# A helical minibinder and the phenylalanine loop of YbdF

A phenylalanine projects from a loop of YbdF, an uncharacterized protein of Escherichia coli O157:H7. Its ring lies in a site that also includes a stretch of strand surface and a second loop bearing histidine, methionine, asparagine and lysine. A 78-residue minibinder directed at this site was mutated in rounds, each starting from the best design so far, called the parent. All structures and changes in binding described here were predicted by computation, and none was measured.

Target sequence: MDKQSLHETAKRLALELPFVELCWPFGPEFDVFKIGGKIFMLSSELRGVPFINLKSDPQKSLLNQQIYPSIKPGYHMNKKHWISVYPGEEISEALLRDLINDSWNLVVDGLAKRDQKRVRPG

Starting binder: SEEEEKQYYLGEIRAAAQKAYPGEGEKIDRLVRLTRQIMDLSSDILPKFYLDRVKSAAKTQTIDQVVDLFARALKFAQ

Predicted structure:
């Protein structure tokens, strides 16, 4: 995933998920993606380098950081539960989709049961 | 502790705002109060983020614009 594609690809993948709200509570330089009133993805830049913050299971987070050089502890986020994904050839669209879907699901799992049912029809 | 970290960064935010906006004590007090409310409602974003936002915004924005930015962030946190 090159640096020109990271934000656009992540935005497309996040907006494919149910009931996602895109907003700008910190100004236009931070795209914030919410589910059930809670953030599951943030995209911005650090010194011109794009990144994506995602919630992650702590054990999966540590493993992914060892496997993927472009996955690091969450920038400006709680580092136990959040990762940052940077551009890198090892970051495929398939991997990014899995990470985004995992973040959405983790946040939904923390919602009240009625809200979980609302966003997960079936 | 989590409370000690919040108090530290609230102090740093006040100092940064006082330096950038001399004579704006009342609006700086409002900014600090807004920031504390946001910190209490959001555990995922570290307090240092808000200090960095104040320092960055102060380069180009008025105190009124910065207060408005943080008021919008409070709405998001609620």
């Amino acid at each position: 995933m090159d640096k020109q594609s990271l934000h656009e690809t992540a935005k497309r993948l996040a907006l494919e998920l149910p009931f996602v709200e895109l907003c700008w509570p910190f100004g236009p330089e931070f795209d914030v993606f919410k589910i059930g009133g809670k953030i599951f993805m943030l995209s911005s830049e650090l010194r011109g380098v794009p990144f994506i913050n995602l919630k992650s299971d702590p054990q999966k987070s540590l493993l992914n950081q060892q496997i993927y050089p472009s996955i690091k502890p969450g920038y400006h986020m709680n580092k136990k539960h959040w990762i940052s994904v940077y551009p890198g050839e090892e970051i495929s669209e398939a991997l990014l989709r899995d990470l985004i879907n995992d973040s959405w699901n983790l946040v939904v799992d923390g919602l009240a049961k009625r809200d979980q049912k609302r966003v997960r029809p079936g | 502790s989590e409370e000690e970290e919040k108090q530290y960064y609230l102090g740093e935010i006040r100092a940064a705002a006082q330096k950038a906006y001399p004579g704006e004590g009342e609006k700086i007090d409002r900014l600090v109060r807004l920031t504390r409310q946001i910190m209490d409602l959001s555990s995922d974003i570290l307090p240092k983020f808000y200090l960095d936002r104040v320092k960055s915004a102060a380069k180009t924005q008025t105190i009124d614009q910065v207060v408005d930015l943080f008021a919008r962030a409070l709405k998001f946190a609620q």

In the starting model, that phenylalanine, target F26, was surrounded by binder I45, F49, A73 and F76. A binder loop ran alongside the target's second loop, with main-chain hydrogen bonds from D44 to target N78 and from L46 to target H76. The remaining contacts came from the binder's third and fourth helices. Every mutation below is in the binder.

## Helix 3 and the target's aromatic loop

Round 1 made F49E in helix 3, replacing a ring that lay against target F26, F30 and H76. Computed binding fell steeply, and the starting design was kept. The mutant could not be placed reliably on the target. A carboxylate is costly to strip of water, and probably made a poor substitute for a phenyl ring among these aromatic side chains.

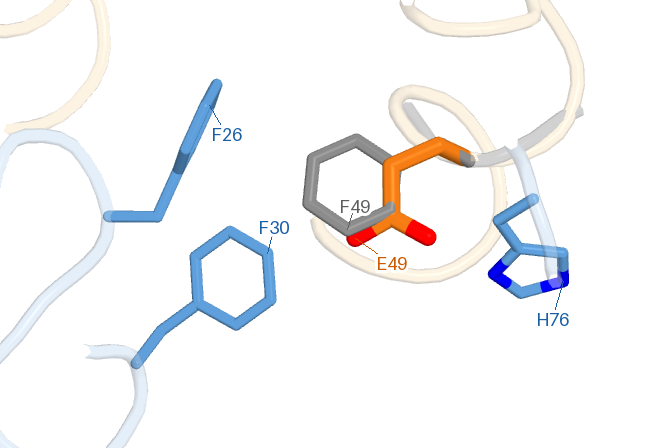
F49E beside target F26, F30 and H76, with the old side chain in gray, the new one in orange and target residues in blue. The close-ups each come from a single predicted structure, whose polar contacts are dashed; a bond that most other predictions lack is treated as absent in the text.

Round 2 combined S42D, L46K and R53L. S42 had no steady partner, while L46 rested on target H76 and M77. R53 formed a salt bridge with target E29, hydrogen-bonded to the F26 backbone and leaned on F30. Predicted binding was about the same, so the parent stayed. D42 remained out of contact, K46 kept the leucine's contacts, and L53 touched target F26. With several mutations at once, opposing effects could have cancelled.

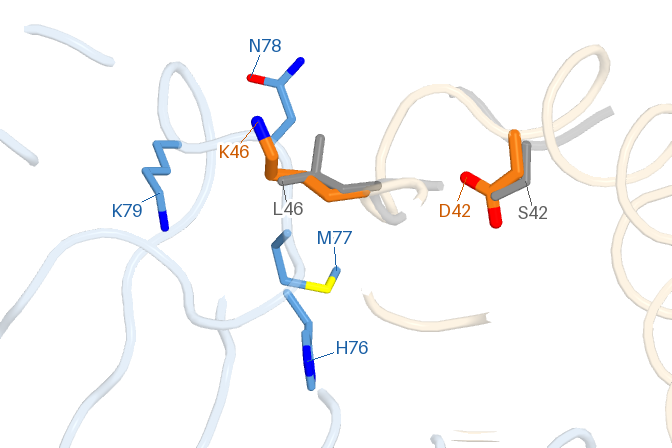
L46K and S42D, with target H76, M77, N78 and K79.

Round 3 made R53L alone, again removing the arginine that reached target F26, E29 and F30. This design was predicted to bind far better and became the parent. The leucine settled against target F26, which suggests that nonpolar cover for that ring was worth more than the arginine's polar bonds. By implication, S42D, L46K or the pair had offset the benefit in round 2.

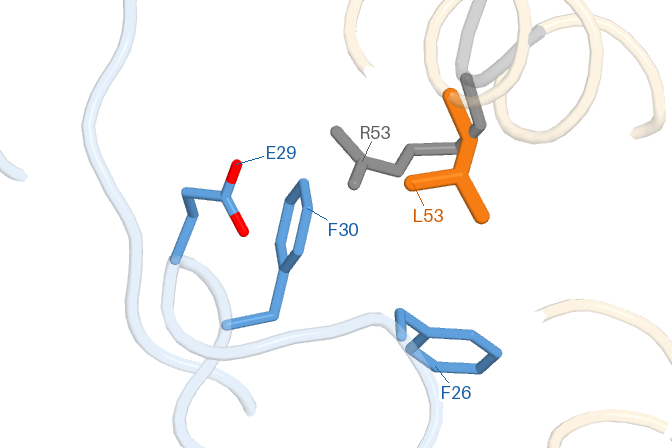
R53L, with target F26, E29 and F30.

## The binder loop and the surroundings of target F26

In round 4, D44V replaced the loop aspartate that lay on target W82, hydrogen-bonded to it, and paired its backbone with target N78. Computed binding went down sharply. Valine preserved the backbone bond and still touched W82, but the hydrogen bond to the tryptophan disappeared. That loss is a plausible cause, and a β-branched residue may also have suited the loop poorly.

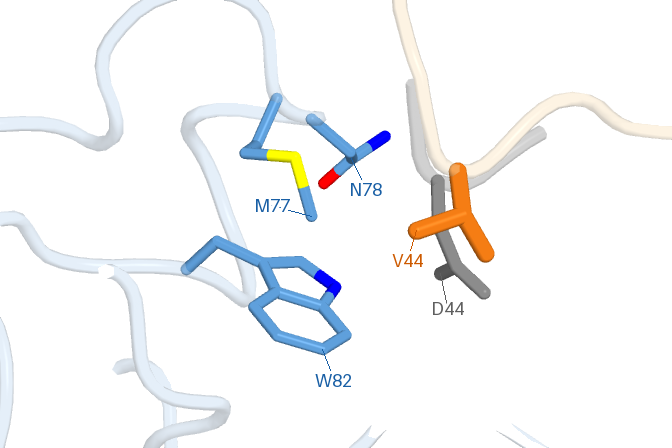
D44V, with target M77, N78 and W82.

Round 5 brought together K48Q, L69H and A73F. K48 only grazed target H76, whereas L69 and A73, both in helix 4, touched target F26. The mutant was predicted to bind much worse. Q48 stayed marginal, H69 still met F26, and F73 reached target P25 as well as F26. A more polar histidine or a bulky phenylalanine may have disturbed the fit around F26, but their effects were not separated.

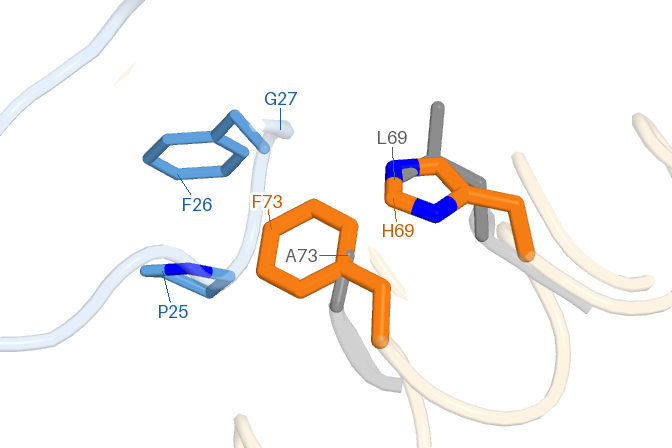
L69H and A73F, with target P25, F26 and G27.

Round 6 tested F49S, putting a small, neutral side chain in place of the ring that met target F26, F30 and H76. A large drop in computed binding followed, and no dependable bound arrangement emerged. Since serine and glutamate fared alike, the missing ring is a likelier explanation than charge alone.

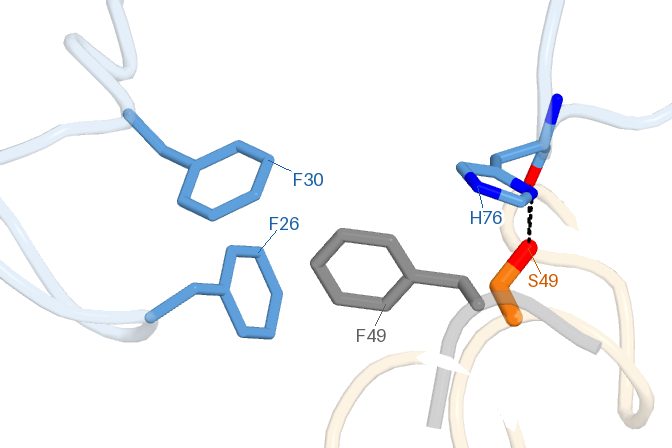
F49S, with target F26, F30 and H76.

The mutation in round 7 was I45L, at a loop residue in contact with target F26 and M77. Computed binding went down. Leucine touched the same residues, so the contacts do not explain the decline. Moving the branch point of the side chain may have subtly altered the fit.

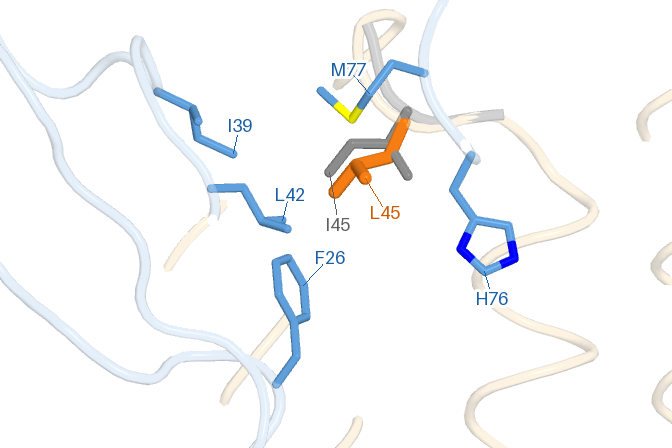
I45L, with target F26, I39, H76 and M77 among the residues drawn.

Round 8 introduced L46E. In the parent, this leucine lay along target H76, M77 and N78, with its main chain bonded to H76. Predicted binding hardly moved, and the mutation was set aside. Glutamate kept the backbone bond and gained a salt bridge to target K79, while binder D52 lost its hold on H76. These changes may have balanced, or the salt bridge may have been worth little in water.

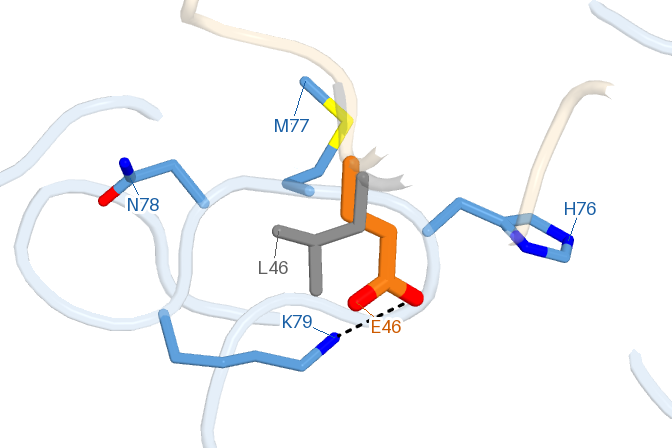
L46E, with target H76, M77, N78 and K79.

## Helix 4 and the target's strands

Round 9 joined S43L, D52N and F76W. S43 brushed target N78, D52 hydrogen-bonded to target H76, and binder F76 sat against target C23, P25, V32 and K34. The combination was predicted to bind far worse. L43 had no stable contact, N52 kept the hydrogen bond, and W76 extended to target F26 and I39. Wider contact thus did not ensure a better design. The indole may have been too large, although either companion mutation could have been responsible.

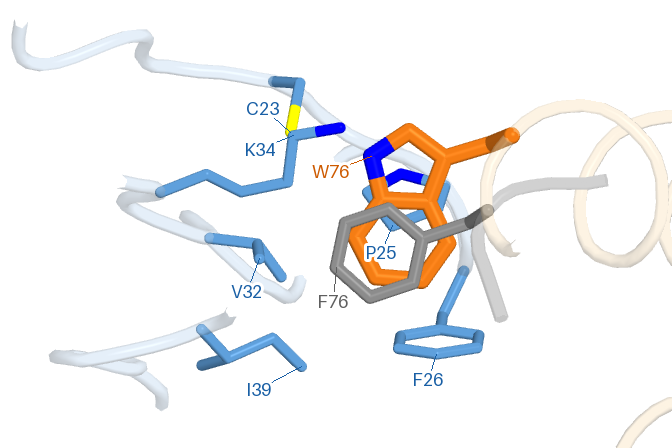
F76W, with target C23, P25, F26, V32, K34 and I39.

Round 10 combined L46E with K55E and A77F. L46 still lay along target H76, M77 and N78, while binder K55 and A77 had no lasting contact with the target. Computed binding went up, and all three mutations passed into the new parent. E46 paired with target K79, and E55 remained out of contact. The new F77 reached target F26 and I39, and binder F76 also met I39. Because L46E alone had been neutral, the added nonpolar contact of F77 is an attractive explanation, though a charge effect from K55E cannot be excluded.

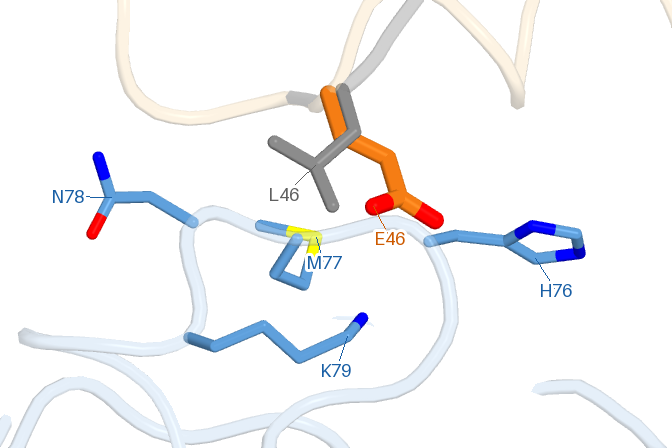
L46E, one of this round's mutations, with target H76, M77, N78 and K79.

## The paired loops and the edge of the site

In round 11, E46N removed the glutamate that bridged to target K79 and lay on H76 and M77. There was no appreciable change in predicted binding, and the parent was retained. Asparagine lost the salt bridge but kept the other contacts, including the backbone bond to H76. The main chain at this position appeared to matter more than the negative charge.

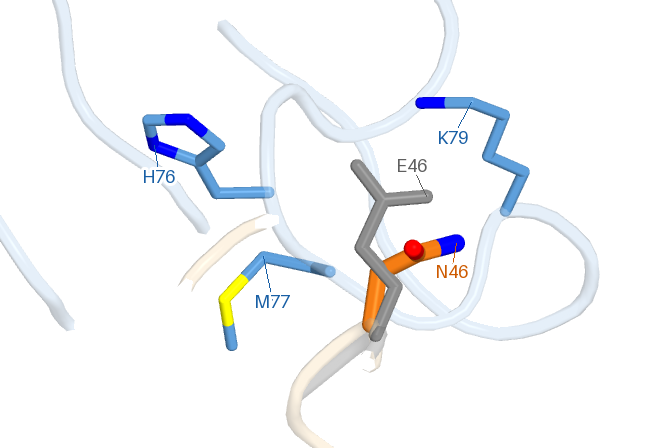
E46N, with target H76, M77 and K79.

Round 12 made D44F, exchanging the aspartate that hydrogen-bonded to target W82 and N78. The design was predicted to bind about as well as the parent and was not adopted. Phenylalanine kept the backbone bond to N78, lost the hydrogen bond to W82, and spread across target I39, M77 and W82. Its broad nonpolar face probably repaid the lost bond in a way that the smaller valine could not.

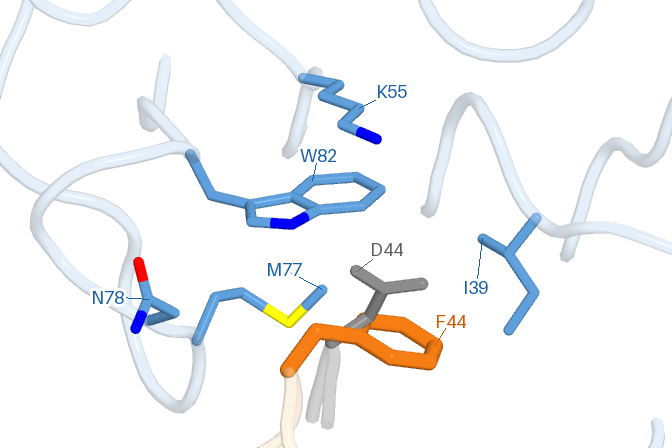
D44F, with target I39, K55, M77, N78 and W82.

Round 13 changed the same aspartate, the partner of target W82 and N78, by D44Q. Computed binding dropped far below the parent's. Glutamine held on to N78, touched target I39 and W82, and hydrogen-bonded to the I39 backbone instead of to W82. Apparently this flexible amide replaced neither the aspartate's bond to the tryptophan nor the surface supplied by a ring.

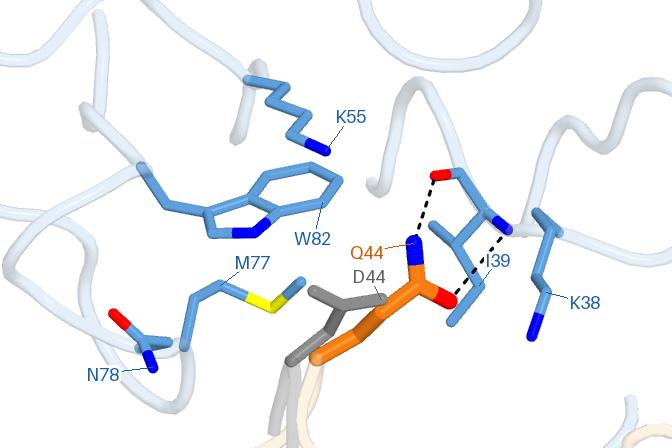
D44Q, with target I39, N78 and W82 among the residues drawn.

Round 14 comprised E46K, S56K and A73I. E46 had paired with target K79, S56 had been just within reach of target E29, and A73 had touched target F26. The result was predicted to bind worse. K56 formed a salt bridge with E29, but K46 lost the one with K79. I73 still met F26, while binder L53 lost that ring and binder F76 lost target C23 and V32. Repulsion between K46 and target K79, or crowding by the isoleucine, could have contributed.

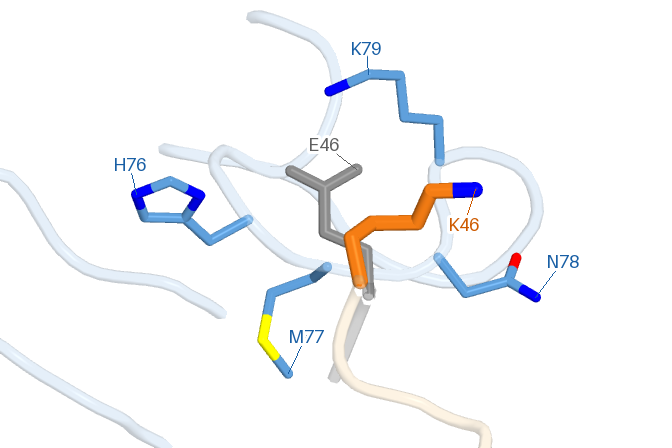
E46K, with target H76, M77, N78 and K79.

With E46W, round 15 placed a large aromatic residue where glutamate had met target H76, M77 and K79. Computed binding stayed level, and glutamate remained in the parent. Tryptophan kept the backbone bond and the contacts with H76 and M77, without the salt bridge. Leucine, glutamate, asparagine and tryptophan had now proved roughly interchangeable, as would be expected of a side chain pointing partly into solvent.

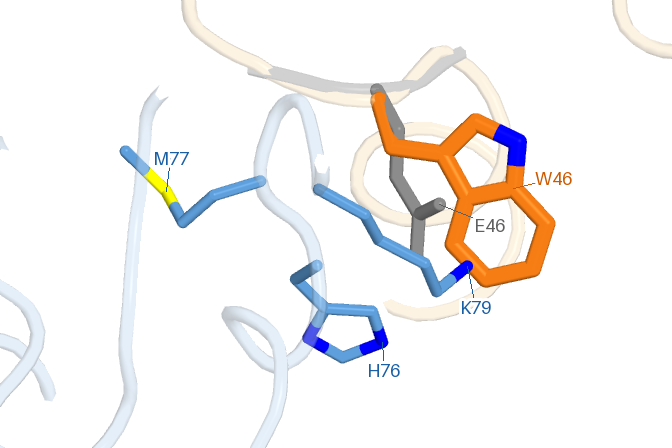
E46W, with target H76, M77 and K79.

Round 16 made D52M in helix 3, where the parent's aspartate only skimmed target Y75 and H76. Predicted binding was essentially unchanged, and the mutation was dropped. Methionine lay against target F30 and H76, but any gain may have been spent on ordering its flexible side chain.

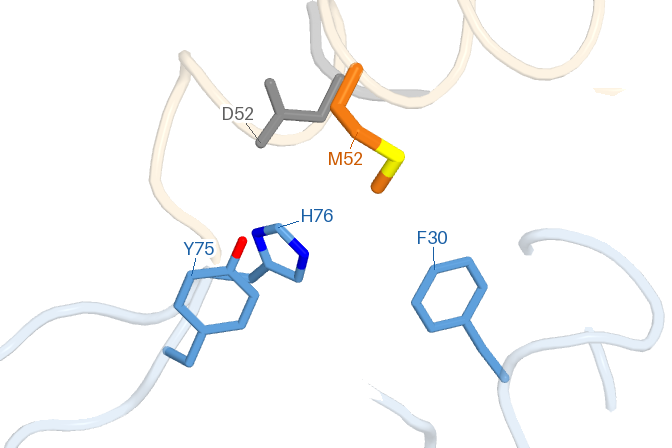
D52M, with target F30, Y75 and H76.

Round 17 tested S42D alone, at a loop serine with no steady target contact. Computed binding went up slightly, and this design became the parent. The aspartate found no partner either, but neighboring binder S43 gained a backbone hydrogen bond to target N78. That bond had also appeared in the neutral rounds 15 and 16, so it does not readily explain the small gain. The result did make L46K the likelier drag in round 2, although the parent had changed since then.

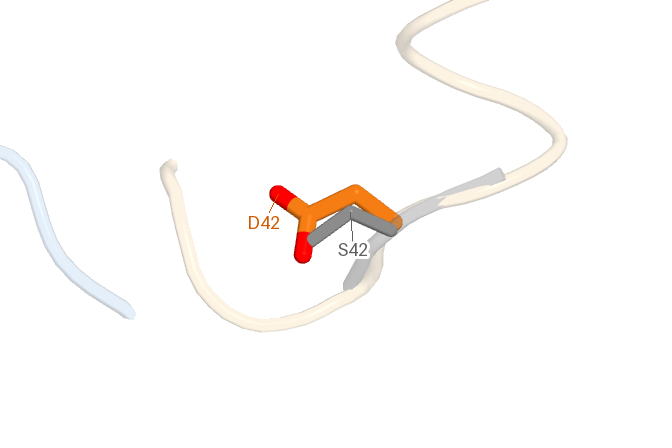
S42D, with no target residue near enough to be drawn.

## The helices facing the aromatic loop

Round 18 combined E46K, F49Y and Y50I. E46 had contacted target H76 and K79, F49 had lain among target F26, F30 and H76, and Y50 had made glancing contact with F26. The design was predicted to bind far worse, and its position on the target was too uncertain to assign contacts. The same had happened with the other replacements of F49, hinting that even an added hydroxyl was unwelcome, but the accompanying mutations leave that unproven.

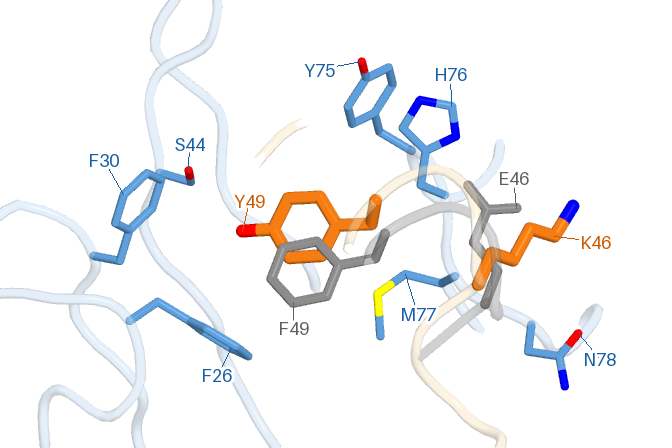
E46K and F49Y, with target F26, F30, H76 and M77 among the residues drawn.

Round 19 made R36K, V54L and A73I. Binder R36 and V54 had no regular contact with the target, and A73 touched target F26. Computed binding was much as before, so the parent stood. K36 and L54 stayed out of contact. I73 met F26, while binder L53 and L69 lost that ring and binder F76 lost target C23. The larger residue seemed to displace its neighbors' contacts, with no net benefit in this combination.

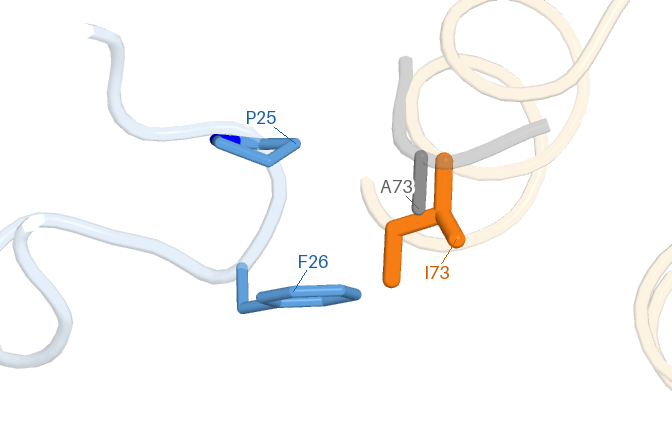
A73I, with target P25 and F26.

## The interface as a whole

The best design overall was the one from round 17. It carried S42D, L46E, R53L, K55E and A77F, had a confidently modelled interface, and was predicted to bind far better than the starting binder.

Final binder: SEEEEKQYYLGEIRAAAQKAYPGEGEKIDRLVRLTRQIMDLDSDIEPKFYLDLVESAAKTQTIDQVVDLFARALKFFQ

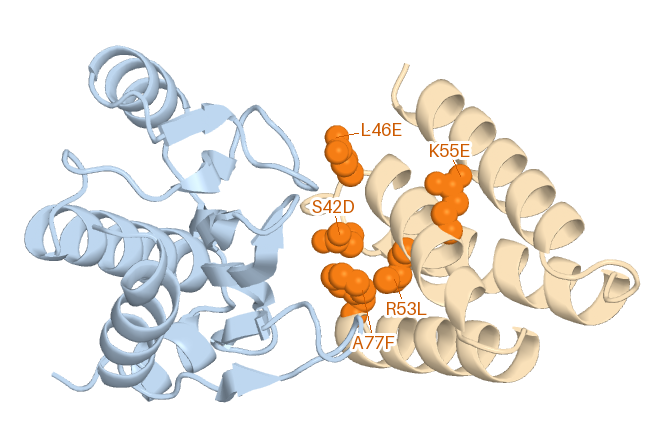
The final complex, with the target in pale blue, the binder in pale orange and the side chains that differ from the start as orange spheres.

The predictions favored, above all, a well-fitted nonpolar enclosure for target F26, formed by binder I45, F49, L53, L69, A73 and F77. Leucine in place of arginine at 53 gave the largest gain, isoleucine was preferred to leucine at 45, and every design lacking F49 fared far worse. Binder F76 and F77 extended this surface onto the target's strands, although F77 was tested only alongside other mutations.

Along the target's second loop, the favored designs kept main-chain hydrogen bonds from binder positions 44 and 46 to target N78 and H76. Position 44 was best served by an aspartate bonded to target W82 or a phenylalanine lying against it. Position 46 accepted varied side chains, and aspartate at 42 helped slightly.

The predictions argued against losing the ring at 49 and against valine or glutamine at 44. Less firmly, because the evidence came from combined mutations, they discouraged lysine at 46, histidine at 69 and extra bulk at 73 or 76. Added salt bridges at the edge of the site brought no clear predicted benefit, whereas side chains of suitable shape around target F26 did.